# Tuning a minibinder against a DUF4123 protein

The target is a DUF4123 domain-containing protein from Wielerella bovis, possibly just one domain of it. Its site combines a stretch of strand and loop with neighbouring helices, mixing greasy and charged side chains.

Target sequence: MFYDQKSKWYCLDDLSGKTILNNLYLLCNLGGFGRGVKALLNPLKNNEQCSLFFGLPEDDYHQIRPMIFKIELPSQMLIVQNILQVAKYEDKLQYFVLIESQYMSVGDLQTHLKKFLHGQLKSGRTALVRFYDPVVFTQLEYIWPFDEQKIFWQPLDAWHLWNDNENVGISFIKENHD

Starting 75-residue binder: KFSLAFALIIAPGFSDDPEQQAKNYVEVVQHFGATYVLDDKTKKKIRRILRENLGDDDEFVDKVAEALVKLLEEQ

Co-folded model of the target and the binder:
Amino acid sequence: MFYDQKSKWYCLDDLSGKTILNNLYLLCNLGGFGRGVKALLNPLKNNEQCSLFFGLPEDDYHQIRPMIFKIELPSQMLIVQNILQVAKYEDKLQYFVLIESQYMSVGDLQTHLKKFLHGQLKSGRTALVRFYDPVVFTQLEYIWPFDEQKIFWQPLDAWHLWNDNENVGISFIKENHD
Amino acid sequence: KFSLAFALIIAPGFSDDPEQQAKNYVEVVQHFGATYVLDDKTKKKIRRILRENLGDDDEFVDKVAEALVKLLEEQ
Repeated sequence: MFYDQKSKWYCLDDLSGKTILNNLYLLCNLGGFGRGVKALLNPLKNNEQCSLFFGLPEDDYHQIRPMIFKIELPSQMLIVQNILQVAKYEDKLQYFVLIESQYMSVGDLQTHLKKFLHGQLKSGRTALVRFYDPVVFTQLEYIWPFDEQKIFWQPLDAWHLWNDNENVGISFIKENHD
Repeated sequence: KFSLAFALIIAPGFSDDPEQQAKNYVEVVQHFGATYVLDDKTKKKIRRILRENLGDDDEFVDKVAEALVKLLEEQ
């Protein structure tokens, strides 16, 4: 199980002294941020990274795919803070998610999250469930069966997002996490 | 109690035909029973979300947005 609390990531507090033991990933919704995002993410261009849409038809639309970057800690902590500071200035914090996992690689994370990208409509038509958008993420408990929610969270330790409607950062953290 | 924004962000699969793409969006809106009022603010929000979902081809996005607003008005 997990709990939610106000996120320190989006408060722009100095995190330079904080020790993070889990693997840390930055997810960027490129389509949401739009122009300038490539320049903003340039410091991460050589990091381990993936497209969440890899192997899907949606991946052909390069400008809208969510990209996931593995953050090298502790050395890249200030880079992440700078990205979030710029995003806050642009009113685009909602397009950046921070994800923690004790053991998943970027490839493991891609494989895990891809399982949740698609849902079925009444017609049988497939919909793209953009769970990485906070508007969708905060509603998943009302649209996913409880067993699906458990599978989603099993390899994850934390999910950090910006709720633009409430103007607050929220961290969802797995219990027994110290 | 799902919003129009929620339904549009979920989104259907991609189509190269703006009219068909708009119909696919209406299907998602209907699936979730999303509520809305089509004022100018909402129409601007629709275009913003469509641009986020479909990319920066303004001509295509505008065609989808126009078709979608028309279909939503008919609901």

All structures and binding effects here are model predictions, not experimental findings. Each mutant carries substitutions in the current lead, initially the starting binder, and is compared with it.

## Helix 2 and the loop before it

Problem: Binder His31, in helix 2, rests on target Leu121 and hydrogen-bonds to Lys122's backbone. How does His31Glu alter the interaction?

Solution: Predicted binding is about the same, so the lead stays. Glutamate preserves both contacts and adds packing against Lys122.

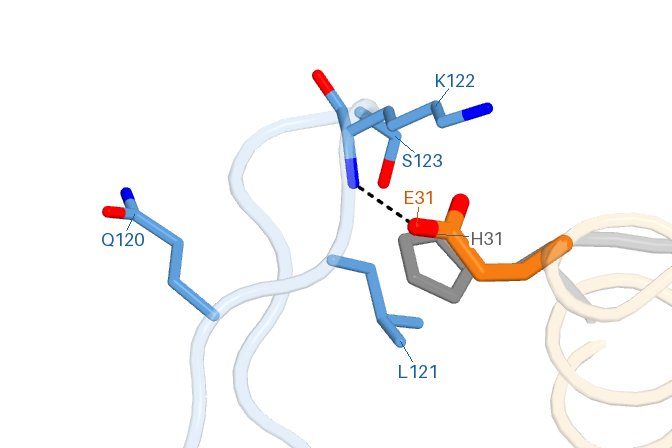
His31Glu near Leu121 and Lys122, with the old side chain gray, the new one orange and target residues blue. In every panel, a dashed line is a polar contact in that particular model; the text counts only contacts that most of the models share.

Problem: Ala11, in the binder's loop, makes a backbone hydrogen bond with target Leu128. Does Ala11Glu hold on more tightly?

Solution: Yes, in the model, and it becomes the current lead. Glutamate keeps that bond, packs against Leu128 and Arg130, and forms a salt bridge with Arg130. Filling space that alanine leaves empty probably helps.

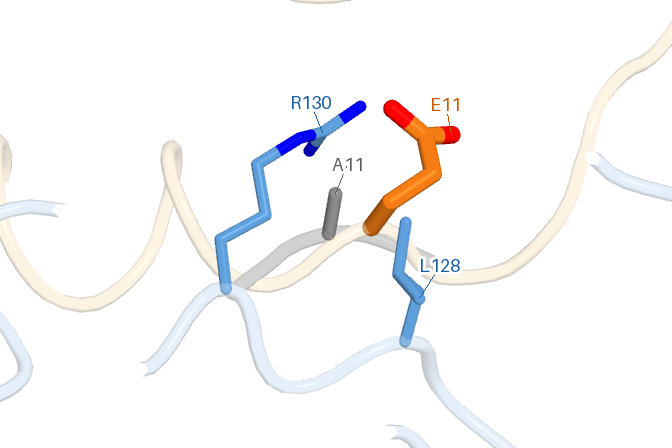
Ala11Glu beside target Leu128 and Arg130.

Problem: Glu11 pairs with target Arg130, while Phe32 in helix 2 grazes target Ile143. Would Glu11Arg with Phe32Leu grip more firmly?

Solution: No, far less firmly by prediction. No reliable bound arrangement emerges. Repulsion between arginines is plausible, but the substitutions are not tested separately.

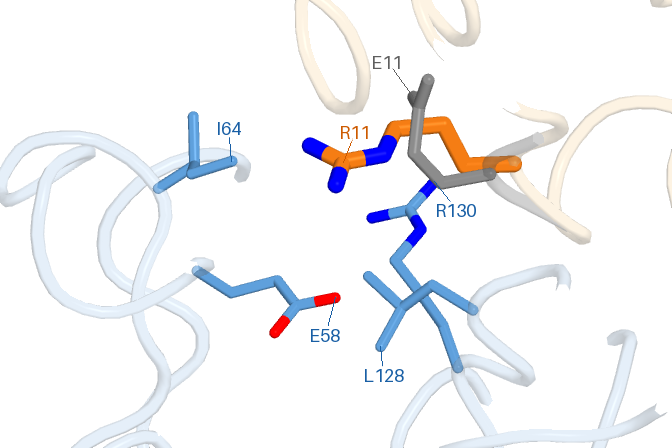
Glu11Arg near target Leu128 and Arg130.

Problem: In this lead, His31 touches both target Leu121 and Lys122. What does His31Glu do now?

Solution: The predicted interaction is diminished. Glutamate keeps similar contacts, though binder Val28 leaves Leu121. The contacts do not clearly explain the difference from the earlier result.

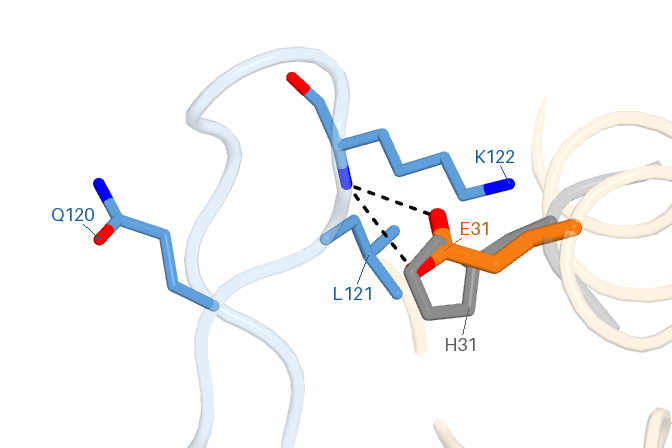
His31Glu beside target Gln120, Leu121 and Lys122.

Problem: Glu27, in helix 2, packs on target Leu121, hydrogen-bonds to Ser123 and forms a salt bridge with Arg125. Loop residue Asp56 hydrogen-bonds to target Gln63. Does Glu27Met with Asp56Ala hold tighter?

Solution: No, the modelled grip loosens greatly. Methionine merely leans on Arg125, and alanine makes no lasting contact. Either loss of polar bonds could be responsible.

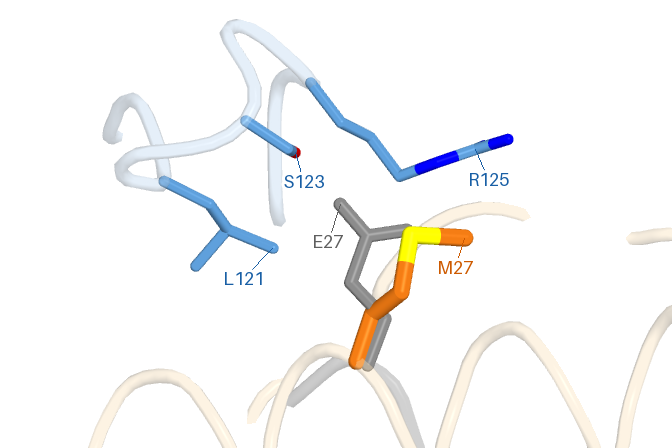
Glu27Met among target Leu121, Ser123 and Arg125.

Problem: The loop's Phe14 nestles against target Glu58, Tyr61 and Ile64. Would Phe14Tyr bind more firmly?

Solution: Less firmly, the model says. Tyrosine only brushes Tyr61, suggesting that its added hydroxyl fits this largely greasy patch poorly.

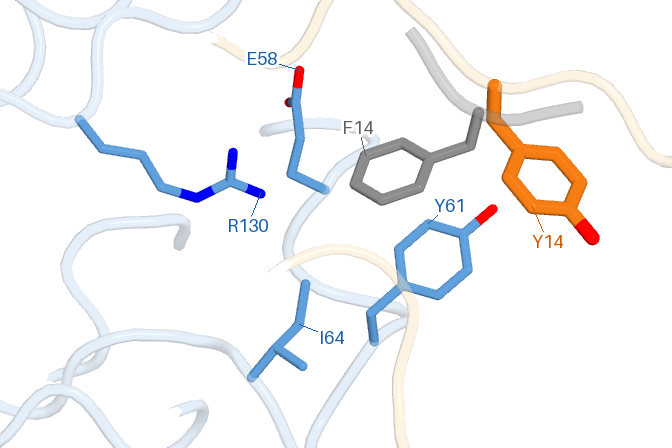
Phe14Tyr near target Glu58, Tyr61 and Ile64.

## The helical contacts and their neighbours

Problem: Ile9, in binder helix 1, packs against target Arg130, Asp133, Val135 and Val136, and its backbone hydrogen-bonds to Arg130. How does Ile9Gly alter the interaction?

Solution: Predicted binding is enhanced, and this becomes the lead. The side-chain packing disappears, while glycine bonds to Arg130 backbone to backbone and binder Phe2 gains contact with Gln139. Less bulk and more flexibility may let the chain settle better.

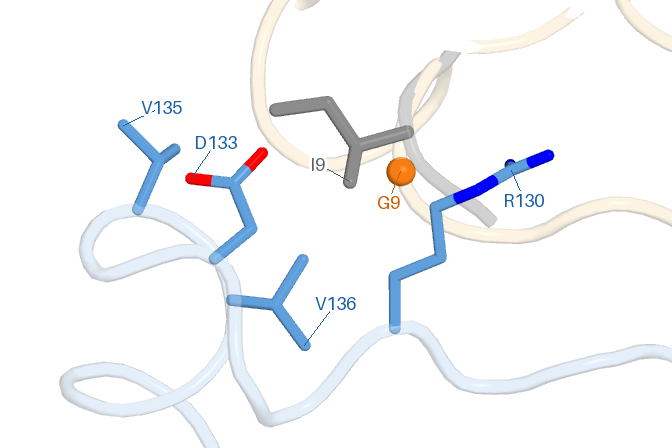
Ile9Gly beside target Arg130, Asp133, Val135 and Val136.

Problem: Phe14 rests on target Tyr61 and Ile64, and His31 on Leu121 and Lys122. Does Phe14Met with His31Trp hold tighter?

Solution: No, the computed grip is much looser. Methionine loses Ile64, tryptophan loses the hydrogen bond to Lys122, and binder Glu11 loses its packing. Tyrosine's earlier result makes position 14 a suspect, though neither substitution is isolated.

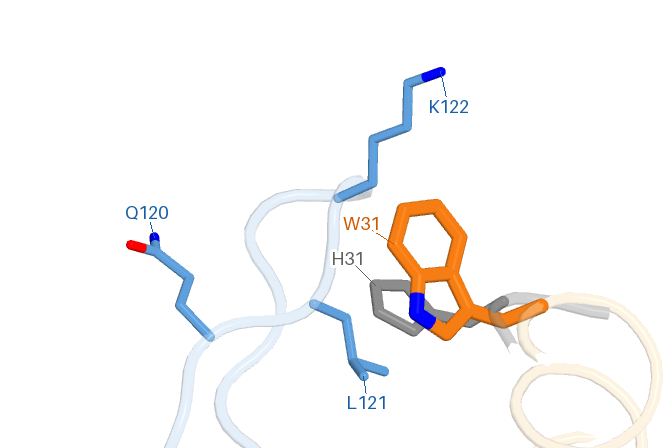
His31Trp beside target Leu121 and Lys122.

Problem: Glu52, in helix 3, touches target Gly31 and hydrogen-bonds to Tyr95. Would Glu52Tyr grip more firmly?

Solution: About as firmly, by prediction, and the lead is unchanged. The ring covers target Gly31, Gly32 and Tyr95, perhaps offsetting the loss of hydrogen bonds to Tyr95 from this position and binder Arg48.

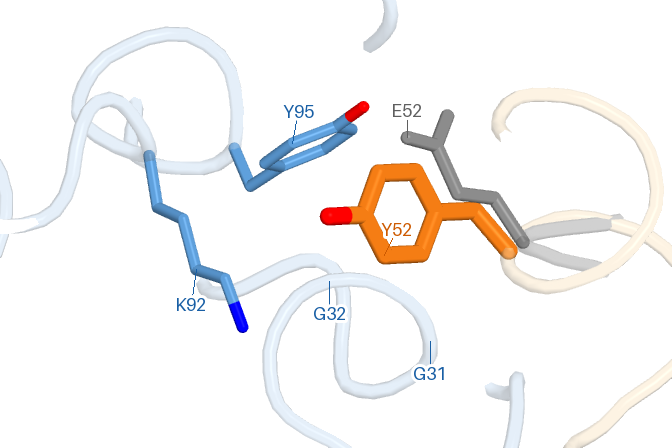
Glu52Tyr near target Gly31, Gly32 and Tyr95.

Problem: Phe2, near the binder's N-terminus, lies on target Gln139 and Ile143, while Glu27 bonds to Ser123 and Arg125. What does Phe2Ile with Glu27Lys do?

Solution: The modelled interaction is sharply diminished. Isoleucine retains only Ile143, and lysine has no stable partner. A positive charge facing Arg125 is probably unwelcome, although the lost ring may also matter.

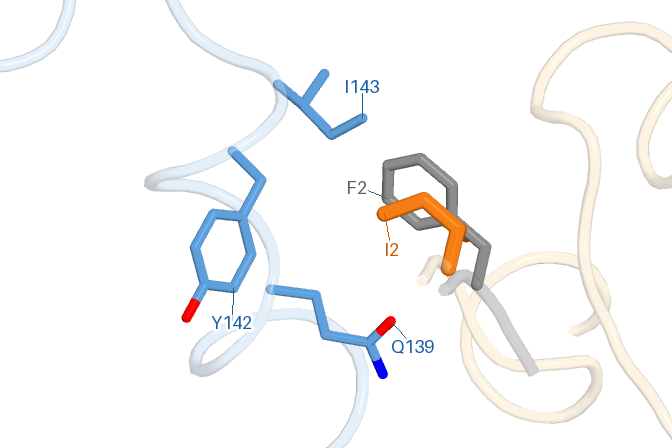
Phe2Ile near target Gln139, Tyr142 and Ile143.

## Around Arg130 and Tyr95

Problem: The loop's Ile10 packs against target Val129. Does Ile10Leu hold on more tightly?

Solution: No, its predicted grip loosens. Leucine still touches Val129, so the contacts offer no explanation. Isoleucine's branching near the backbone may suit the loop's shape.

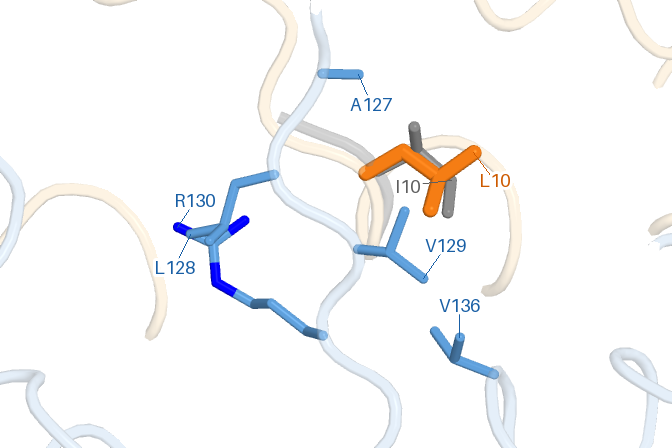
Ile10Leu near target Val129 and Val136.

Problem: Glu52 still sits against target Gly31 and Tyr95. Would Glu52Pro bind more firmly?

Solution: Predicted binding is about as firm, and Glu52 stays. Proline touches both residues without hydrogen-bonding to Tyr95, again suggesting that this bond is dispensable.

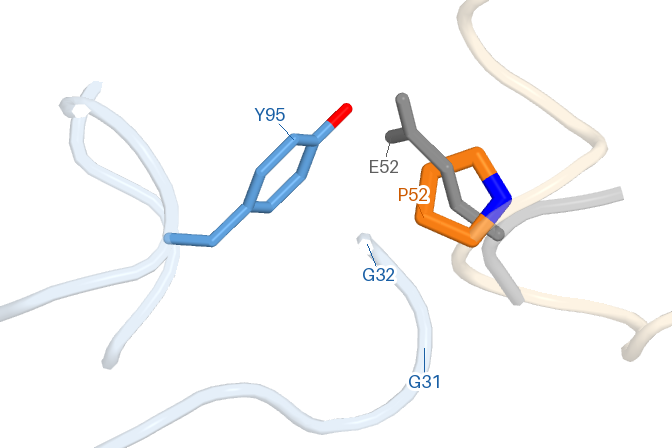
Glu52Pro beside target Gly31, Gly32 and Tyr95.

Problem: Next to Glu52 and its bond to target Tyr95, binder Asn53 packs on target Arg130 and bonds to it through the backbone. How does Glu52Asp with Asn53Tyr alter the interaction?

Solution: It is greatly diminished in the model. Aspartate keeps the Tyr95 bond, while tyrosine trades the Arg130 bond for one to Asp133. Given position 52's tolerance, the bulky tyrosine is the likelier cause, but that is unproven.

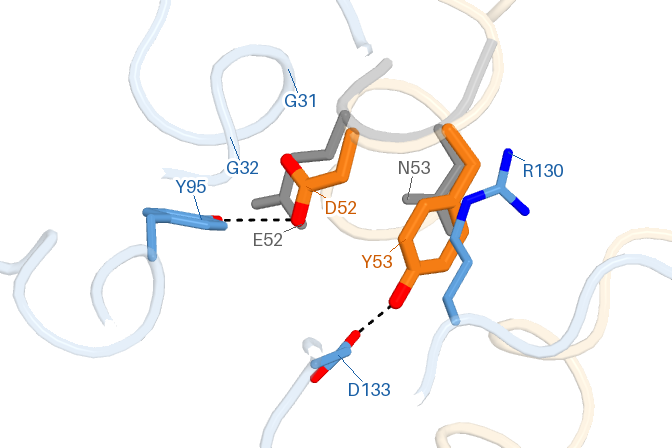
Glu52Asp and Asn53Tyr near target Tyr95, Arg130 and Asp133.

## Along the target's strands

Problem: His31 packs on target Leu121 and Lys122, bonding to the latter's backbone. Does His31Thr hold tighter?

Solution: No, the computed grip stays similar and the lead stands. Threonine makes no persistent contact, so histidine's contacts probably contribute little.

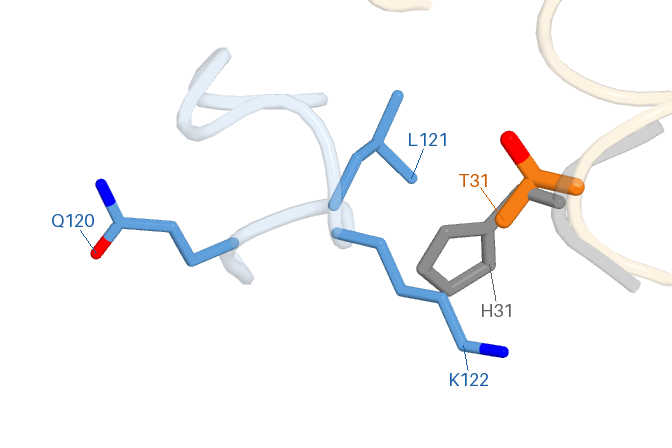
His31Thr near target Leu121 and Lys122.

Problem: Glu27 engages target Leu121, Ser123 and Arg125. Would Glu27Ile alone grip more firmly?

Solution: Less firmly, by prediction. Isoleucine just skims Leu121 and Arg125. Like methionine and lysine, it lacks the carboxylate that seems to suit Ser123 and Arg125.

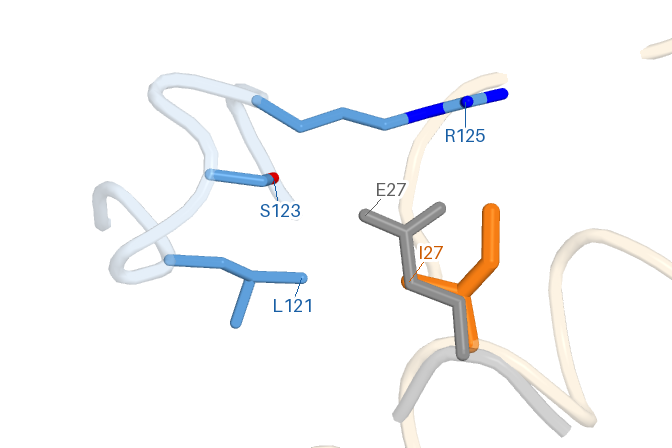
Glu27Ile among target Leu121, Ser123 and Arg125.

Problem: Glu11 packs on target Leu128 and forms a salt bridge with Arg130, while His31 touches Leu121 and Lys122. What does Glu11Ile with His31Glu do?

Solution: The predicted interaction is enhanced, making this the lead. Isoleucine keeps the Leu128 backbone bond and packs on both residues, while Glu31 preserves histidine's contacts. Binder Asn53 now hydrogen-bonds to Arg130 through its side chain. Packing may matter more than negative charge at position 11, but neither substitution can take sole credit.

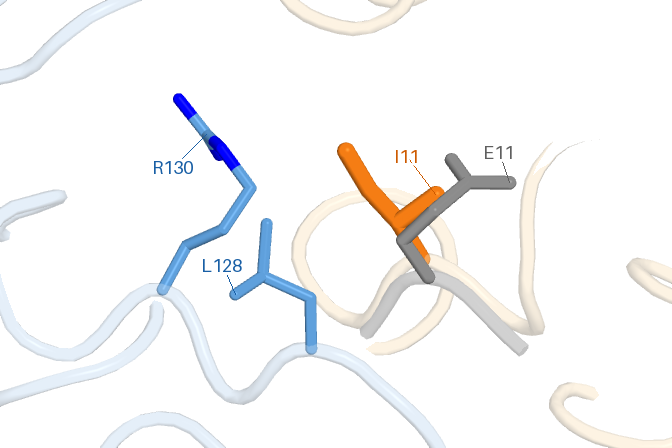
Glu11Ile beside target Leu128 and Arg130.

## What this target wants

The best design carries Ile9Gly, Ala11Ile and His31Glu. It is predicted to bind far better than the start, with a confidently modelled interface.

Final sequence: KFSLAFALGIIPGFSDDPEQQAKNYVEVVQEFGATYVLDDKTKKKIRRILRENLGDDDEFVDKVAEALVKLLEEQ

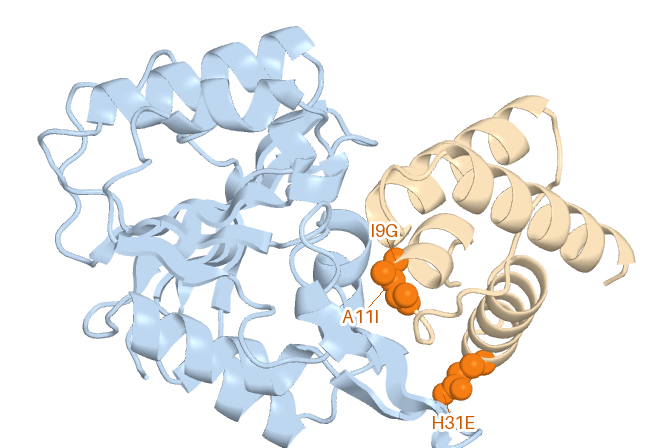
The final complex, with the target pale blue, the binder pale orange and side chains that differ from the start as orange spheres.

The predictions favor a binder loop held by a backbone bond to target Leu128, with a side chain at position 11 that packs on Leu128 and Arg130. Isoleucine and glutamate both do so, while arginine is suspect. They prefer glycine to isoleucine at 9, isoleucine to leucine at 10, and phenylalanine to tyrosine at 14, against target Tyr61 and Ile64.

Binder Phe2, Phe6 and Phe32 cover the target helix around Ile143, though none is tested alone. Among the polar contacts, the predictions favor keeping Glu27 for target Ser123 and Arg125, avoiding greasy or positive replacements, and tentatively keeping the small Asn53 beside Arg130. Positions 31 and 52 look more forgiving, although the effect of glutamate at 31 depends on the rest of the binder.